# Sequence changes in a minibinder against the phage P21 head decoration protein

The target was the head decoration protein of Enterobacteria phage P21.

Target sequence: MVTKTITEQRAEVRIFAGNDPAHTATGSSGISSPTPALTPLMLDEATGKLVVWDGQKAGSAVGILVLPLEGTETALTYYKSGTFATEAIHWPESVDEHKKANAFAGSALSHAALP

Starting binder sequence: SRYYREILDYLLENGYEDEAEQFAAAFEEAVRNPGADRKLLERILKYYYELFKEGKYVEVQTIQALIQQLRQLAQ

This is the structural model for those sequences.
């Protein structure tokens, strides 16, 4: 008898885990390499520009990248609000789980696992 | 562009009529702005076309982000 594993039919990959508005803003880019959409962003203390969130401090991620970057852009667009699917975000490699969970703490951004 | 038409058709076929109207209007305003970055416009449209092409369900927030970016180009 062949045992058949039935994989639950996946819903389409979703970017958002909530229905709250996802407002955008623009800011100065300090990013100099190709960066995918949905990358968390932080402020660079030295320059005040937006850079890829490094995963080192909970609450320091201030945005989520809207459009992929090539790394030559002087400005970027980021989400400043909304509830994102944790699975859709391009997290830093090897980020601490508590820092990931609270990356956006204190902002209008949040994330949650999809059901 | 080809991406514009495909995105518009997607929105209409999936019942996003109000968003389709807003998208078309924002696109036309961006095209009318002689200072708008045409390379960036094409990159925006290509990104969302590819995103929508693979999805059966697209969130309204994604559609609104597309529209917001086109409006920024129109400024």

All structures and effects on binding were predicted computationally rather than measured.

## Mutant 1

The starting binder, the first parent, received Glu50Lys/Glu54Lys/Val58Ile/Gln68Glu. Of the replaced residues, only Gln68 had a steady partner, hydrogen bonding to target Thr24. In this binder, the changes were predicted to leave binding essentially unaltered, and they were not kept. Glu68 added a hydrogen bond to target His23 and Lys54 a backbone bond to target Arg10, but contacts lost elsewhere may have offset these.

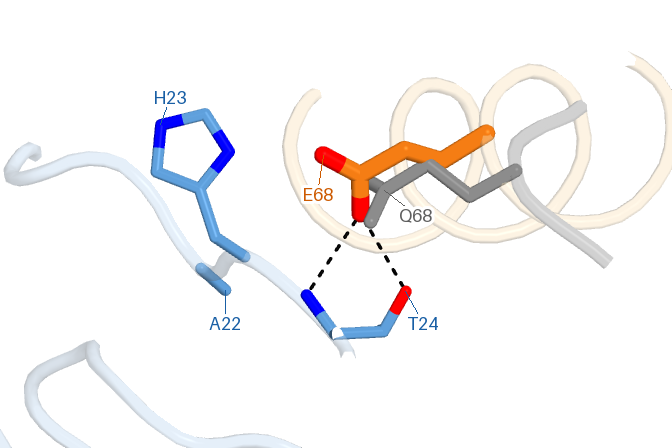
Gln68Glu beside target Ala22, His23 and Thr24, with the old side chain gray, the new one orange and target residues blue. In every panel, a dashed line is a polar contact in that particular model; the description keeps to bonds found in a majority of the models.

## Mutant 2

Lys56Gln/Glu59Asp altered a binder loop, where Lys56 had grazed target Glu12 and Glu59 had lain against target Arg14, Ile15 and Phe16, hydrogen bonding to the backbone of the latter two. With this pair introduced, binding was predicted to weaken greatly. No reliable pose emerged. Aspartate may have been too short to reach that backbone, although its effect was not isolated.

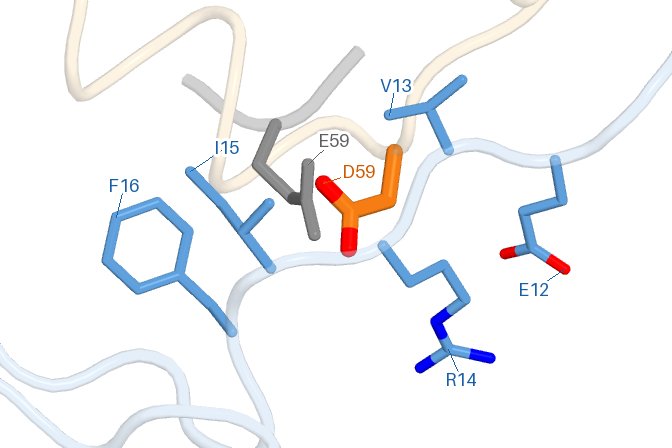
Glu59Asp beside target residues Glu12 to Phe16.

## Mutant 3

Arg5Glu reversed a charge in the binder's first helix, at a position without lasting target contact. The modeled complex suggested little difference in binding from the parent, which was retained. Glu5 also lacked a partner, probably explaining the tolerance, although binder Gln68 lost its bonds to target Thr24.

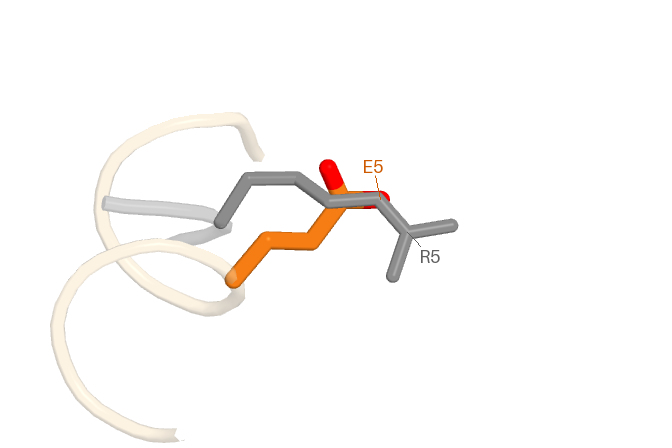
Arg5Glu, with no target residue near enough to be drawn.

## Mutant 4

Glu59Gln/Ala65Val replaced the backbone-binding glutamate and a fourth-helix alanine that rested on target Tyr79. Predicted binding was better than that of the parent, and this mutant took its place. Gln59 preserved the bonds to the backbone of target Ile15 and Phe16, while Val65 remained against target Tyr79. A neutral amide may have been easier to bury, and valine offered more nonpolar surface, but this comparison could not apportion the gain.

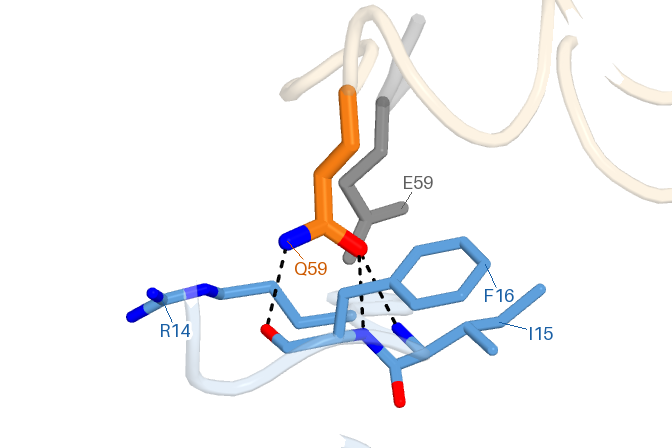
Glu59Gln beside target Arg14, Ile15 and Phe16.

## Mutant 5

Tyr48Val removed a third-helix ring that had brushed target Val66, Leu67 and Tyr79. When binding was computed, the result was a loss relative to the parent. Val48 made no stable contact, and neighboring Tyr47 parted from target Leu67. The ring may therefore have supported the surrounding interface despite its faint direct contacts.

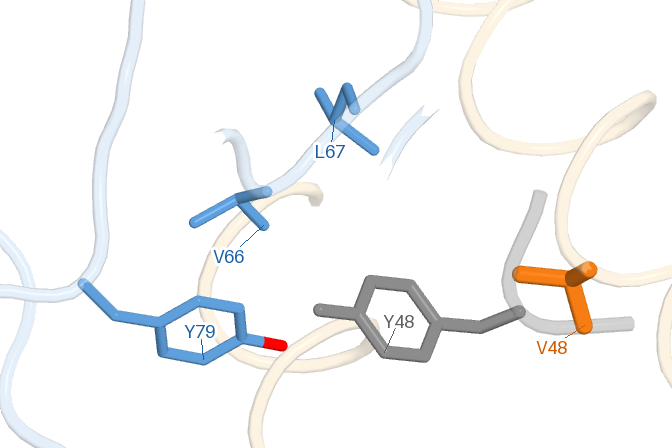
Tyr48Val near target Val66, Leu67 and Tyr79.

## Mutant 6

In Glu54Lys/Gln59Glu/Thr62Gln/Gln68Asp, Glu54 had only skimmed target Val13, and Thr62 target Ile15 and Phe16. Gln59 had hydrogen bonded to that same pair, and Gln68 to target Ala22 and Thr24. In this binder, the combination scarcely altered predicted binding and was set aside. The pose shifted, and Gln62 settled against target Ile15 and Phe16, perhaps compensating for the shorter Asp68, which lost its partners.

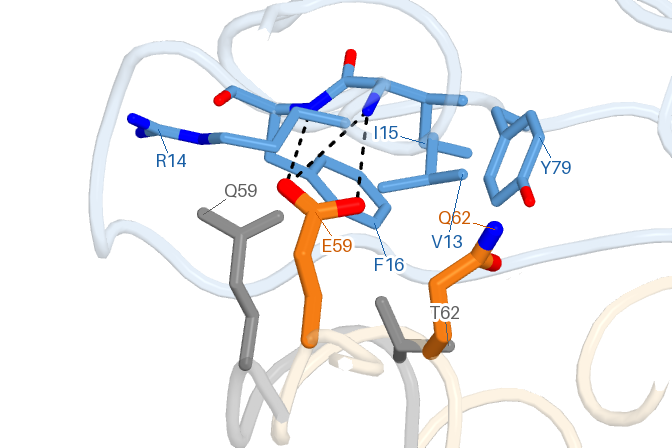
Gln59Glu/Thr62Gln with target Val13 to Phe16 and Tyr79.

## Mutant 7

Glu21Lys/Phe27Tyr/Gln64Arg/Val65Ala changed three residues without steady target contacts, along with the valine resting on target Tyr79. Once these were introduced, binding was expected to weaken sharply. Ala65 hardly reached that tyrosine, and binder Gln68 lost its hydrogen bonds. The other new residues stayed off the target, though they might have disturbed the binder's helices.

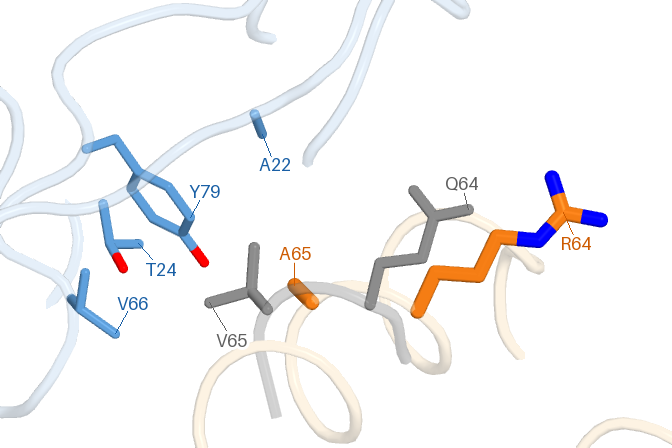
Gln64Arg/Val65Ala with target Ala22, Thr24, Val66 and Tyr79.

## Mutant 8

Leu41Ile/Glu54Asn/Gln59Asp/Val65Ala replaced two third-helix residues with little or no target contact, the backbone-binding Gln59, and the valine on target Tyr79. Modeling suggested much looser binding than for the parent. The binder could not be placed with confidence, so no contacts explained the loss, but Asp59 was a plausible contributor, as in mutant 2.

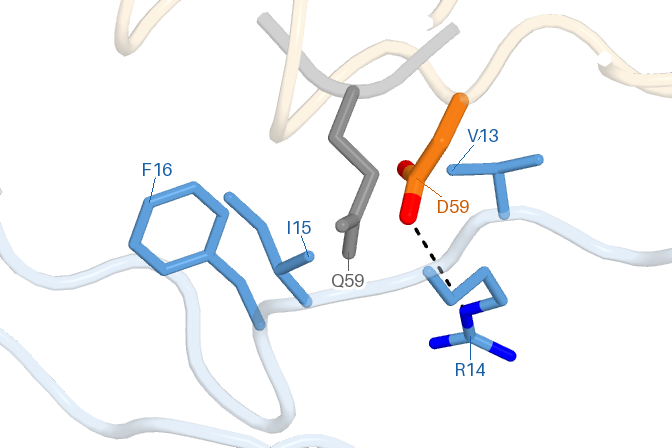
Gln59Asp beside target Val13 to Phe16.

## Mutant 9

Gln68Glu was made alone, at the fourth-helix position that hydrogen bonded to target Ala22 and Thr24. Computed binding surpassed that of the parent, and the change was carried forward. Glu68 still held target Thr24, and both packed against and hydrogen bonded to target His23. A carboxylate probably suited these hydrogen-bond donors, a benefit that the different sequence context of mutant 1 may have masked.

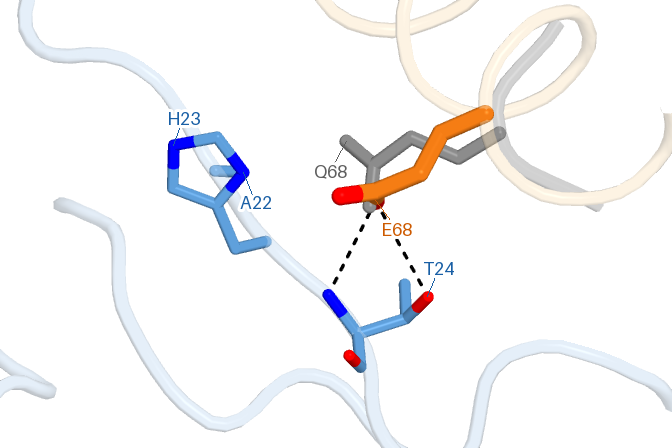
Gln68Glu with target Ala22, His23 and Thr24.

## Mutant 10

Glu13Asp/Glu54Lys/Gly55Ser/Val58Ile followed. Neither glutamate had engaged the target steadily, whereas Gly55 had made a backbone hydrogen bond to target Arg10 and Val58 had touched target Val13. The predicted result was a gain in binding, making this the new parent. Lys54 and Ser55 now lay against target Val13, while Ile58 disengaged. The loop may have fitted better around that valine, but no single change could be credited.

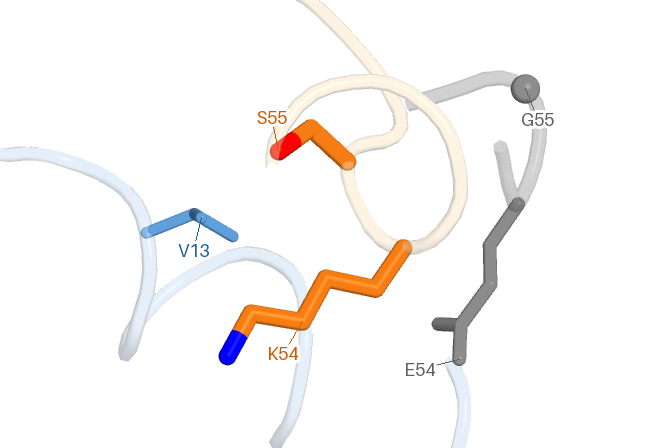
Glu54Lys/Gly55Ser at target Val13, with the old binder laid onto the new pose.

## Mutant 11

Thr62Gln lengthened a fourth-helix residue that had just reached target Ile15 and Phe16. In this binder, it made no appreciable difference to modeled binding and was not retained. Gln62 packed against both residues, but binder Leu51 and Lys54 left target Val13, suggesting an exchange of contacts without net benefit.

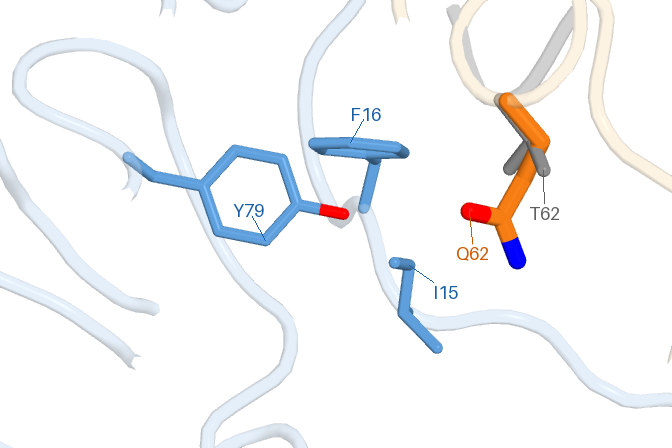
Thr62Gln with target Ile15, Phe16 and Tyr79.

## Mutant 12

Leu40Ile altered a third-helix residue in marginal contact with target Leu67. On its introduction, binding was predicted to weaken. Ile40 had no lasting partner, and binder Arg43 lost its hydrogen bond to the backbone of target Pro68. Branching closer to the main chain may have disturbed how this helix was seated.

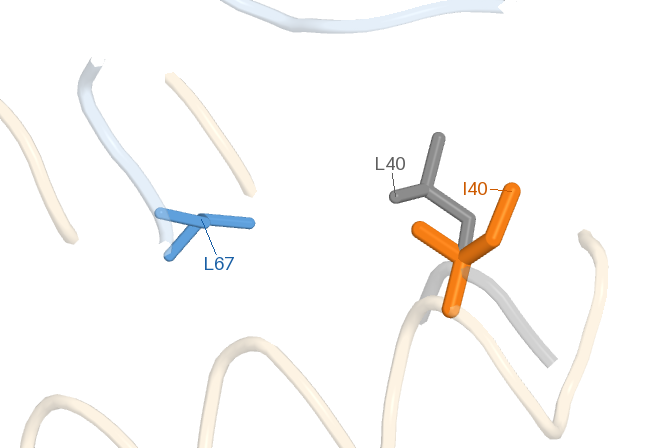
Leu40Ile near target Leu67.

## Mutant 13

Gln59Glu restored a charge where glutamine had rested on target Arg14 and bonded to the backbone of target Ile15 and Phe16. The modeled complex indicated looser binding than for the parent. Glu59 kept those bonds and even formed a salt bridge with target Arg14, so its contacts did not explain the loss. The cost of stripping water from a carboxylate may have outweighed the new ion pair.

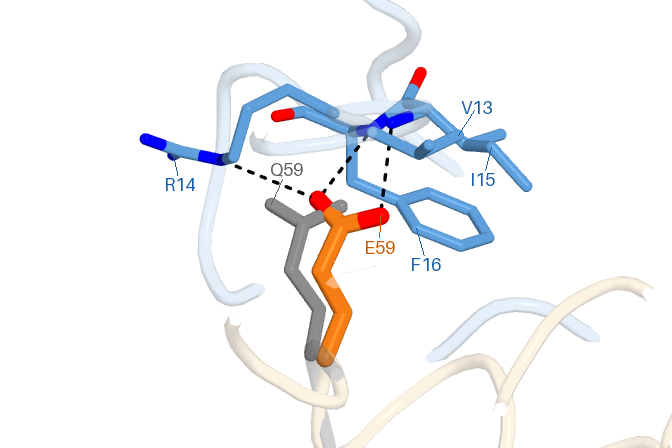
Gln59Glu beside target Val13 to Phe16.

## Mutant 14

Ser55Gly/Gln59Asp/Val65Ala/Glu68Gln replaced residues whose target partners included Val13, Phe16, Tyr79 and His23, respectively. Predicted binding was far worse than that of the parent. Asp59 made neither backbone hydrogen bond, and Gly55 left target Val13, although Ala65 and Gln68 stayed engaged. This again suggested insufficient reach at position 59, without excluding effects of the other changes.

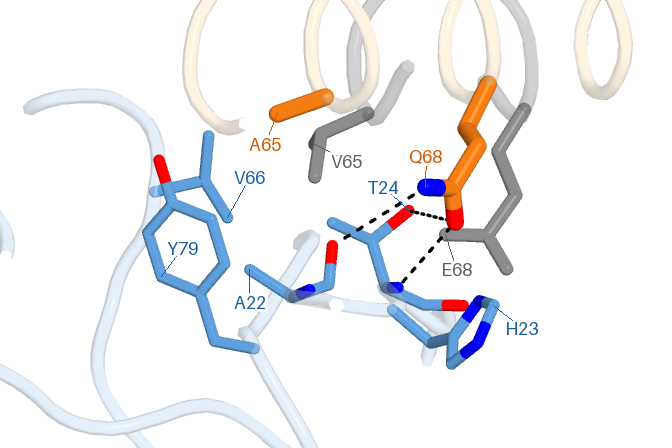
Val65Ala/Glu68Gln with target Ala22 to Thr24, Val66 and Tyr79.

## Mutant 15

Leu51Met/Gln72Leu exchanged a leucine lying against target Val13 and a glutamine hydrogen bonded to target Thr24. The computed result was a loss of binding relative to the parent. Met51 moved onto target Ile15, while the nonpolar Leu72 made no steady contact. Either the missing hydrogen bond or reduced packing around target Val13 could have been responsible.

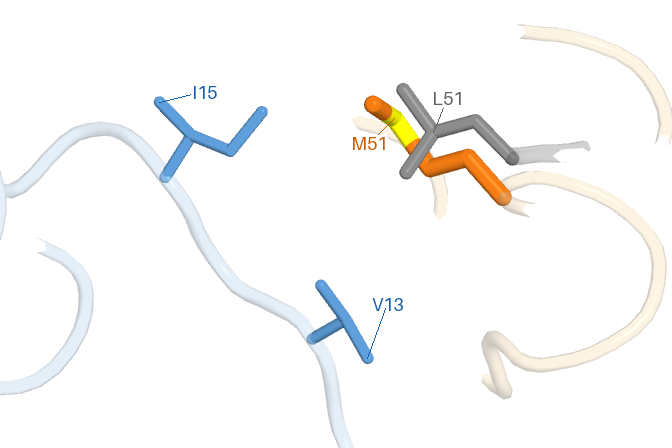
Leu51Met with target Val13 and Ile15.

## Mutant 16

Gln61Tyr changed a fourth-helix residue that lay on target Phe16 and hydrogen bonded to the backbone of target Gly18 and Asp20. In this binder, the change greatly reduced predicted binding. Tyr61 stayed on target Phe16 and bonded to target Asn19, but both backbone bonds disappeared. The bulky ring probably could not reproduce the amide's paired donor and acceptor geometry.

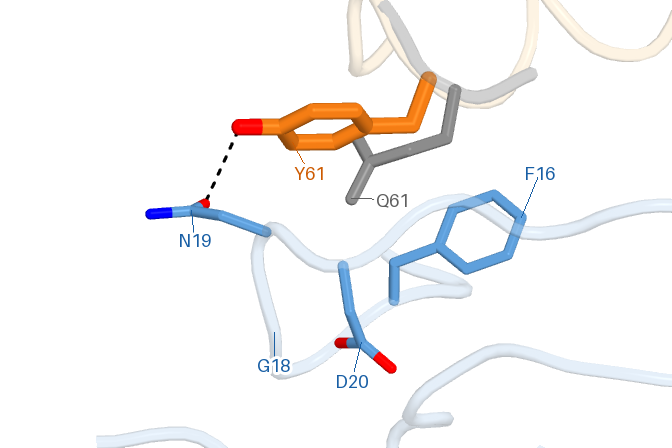
Gln61Tyr with target Phe16, Gly18, Asn19 and Asp20.

## Mutant 17

Tyr57Glu/Thr62Trp replaced a loop tyrosine resting on target Arg14 and the threonine bordering target Ile15 and Phe16. With both introduced, binding was expected to stay about the same, and the parent was kept. Trp62 covered target Val13, Ile15 and Phe16 and bonded to the valine's backbone, whereas Glu57 gave up the arginine contact. Gains and losses may have canceled.

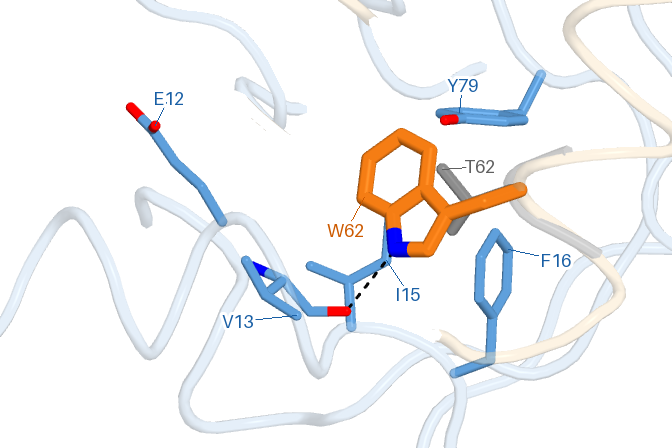
Thr62Trp with target Glu12, Val13, Ile15, Phe16 and Tyr79.

## Mutant 18

Leu8Arg/Ser55Gly/Gln59Asp/Glu68Gln altered an unengaged first-helix leucine and residues touching target Val13, Phe16 and His23, respectively. The model pointed to looser binding than for the parent. Asp59 again lacked the backbone bonds, and Arg8 found no partner. New hydrogen bonds, from binder Gly55 to target Glu12 and binder Asn14 to target Thr7, apparently did not compensate.

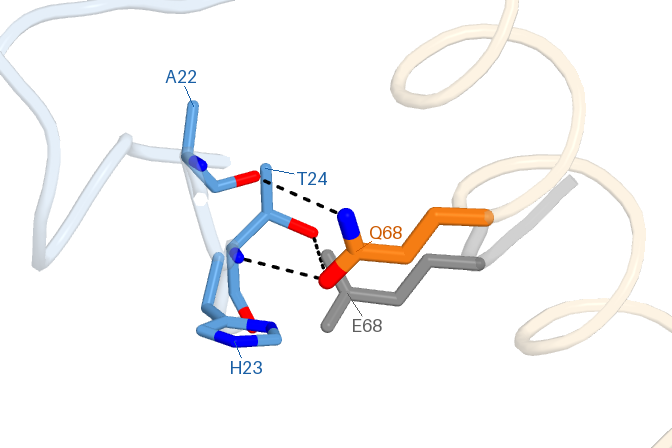
Glu68Gln beside target Ala22, His23 and Thr24.

## Mutant 19

Glu68Gln alone neutralized the side chain that hydrogen bonded to target His23 and Thr24. Predicted binding was slightly worse than that of the parent. Gln68 bonded to target Ala22 and Thr24 but no longer to the histidine, consistent with a modest advantage for glutamate.

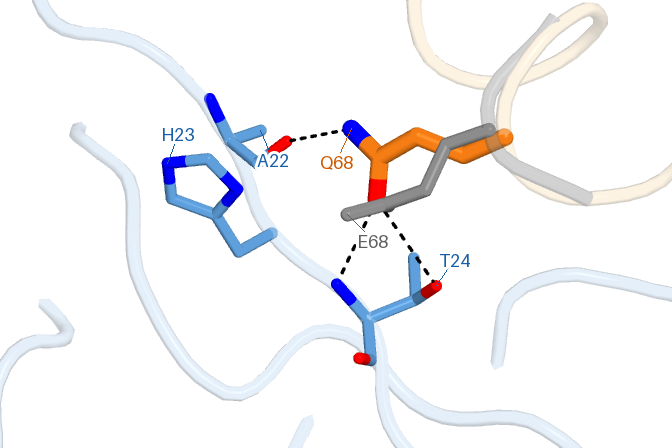
Glu68Gln with target Ala22, His23 and Thr24.

## The resulting design and the target's preferences

Mutant 10 was the best design, with far better predicted binding than the starting binder and a confidently modeled interface. It carried Glu13Asp/Glu54Lys/Gly55Ser/Val58Ile/Glu59Gln/Ala65Val/Gln68Glu.

Final binder sequence: SRYYREILDYLLDNGYEDEAEQFAAAFEEAVRNPGADRKLLERILKYYYELFKKSKYIQVQTIQVLIEQLRQLAQ

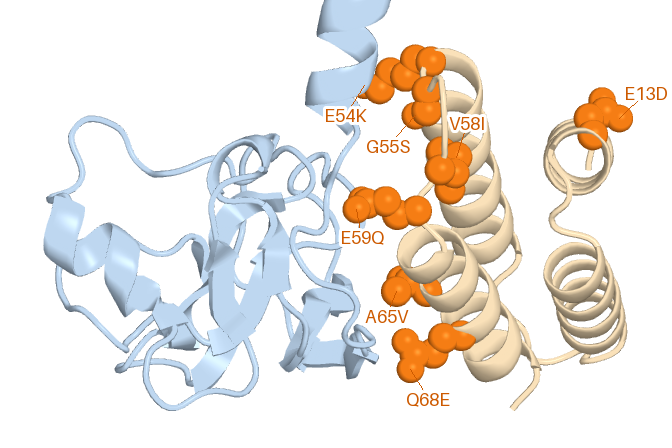
The final complex, with the target pale blue, the binder pale orange and side chains differing from the start as orange spheres.

The predictions favored glutamines that bonded to the target's loop backbone: binder Gln59 at target Ile15 and Phe16, and binder Gln61 at target Gly18 and Asp20. They also preferred glutamate at binder position 68, facing target His23 and Thr24. In the best model, binder Gln72 shared that threonine, Val65 covered target Ala22 and Tyr79, and binder Leu51, Lys54 and Ser55 surrounded target Val13, although none was tested alone. Binder Arg43 and Tyr47, never varied, supplied a salt bridge to target Glu73 and aromatic packing around target Pro68.

The predictions disfavored tyrosine at binder position 61, glutamate relative to glutamine at 59, and every combination containing Asp59. They also argued against Leu40Ile and Tyr48Val, despite the faint contacts at those sites. Larger residues at position 62 added contacts without improving predicted binding, suggesting that well-placed hydrogen bonds mattered more than extra bulk.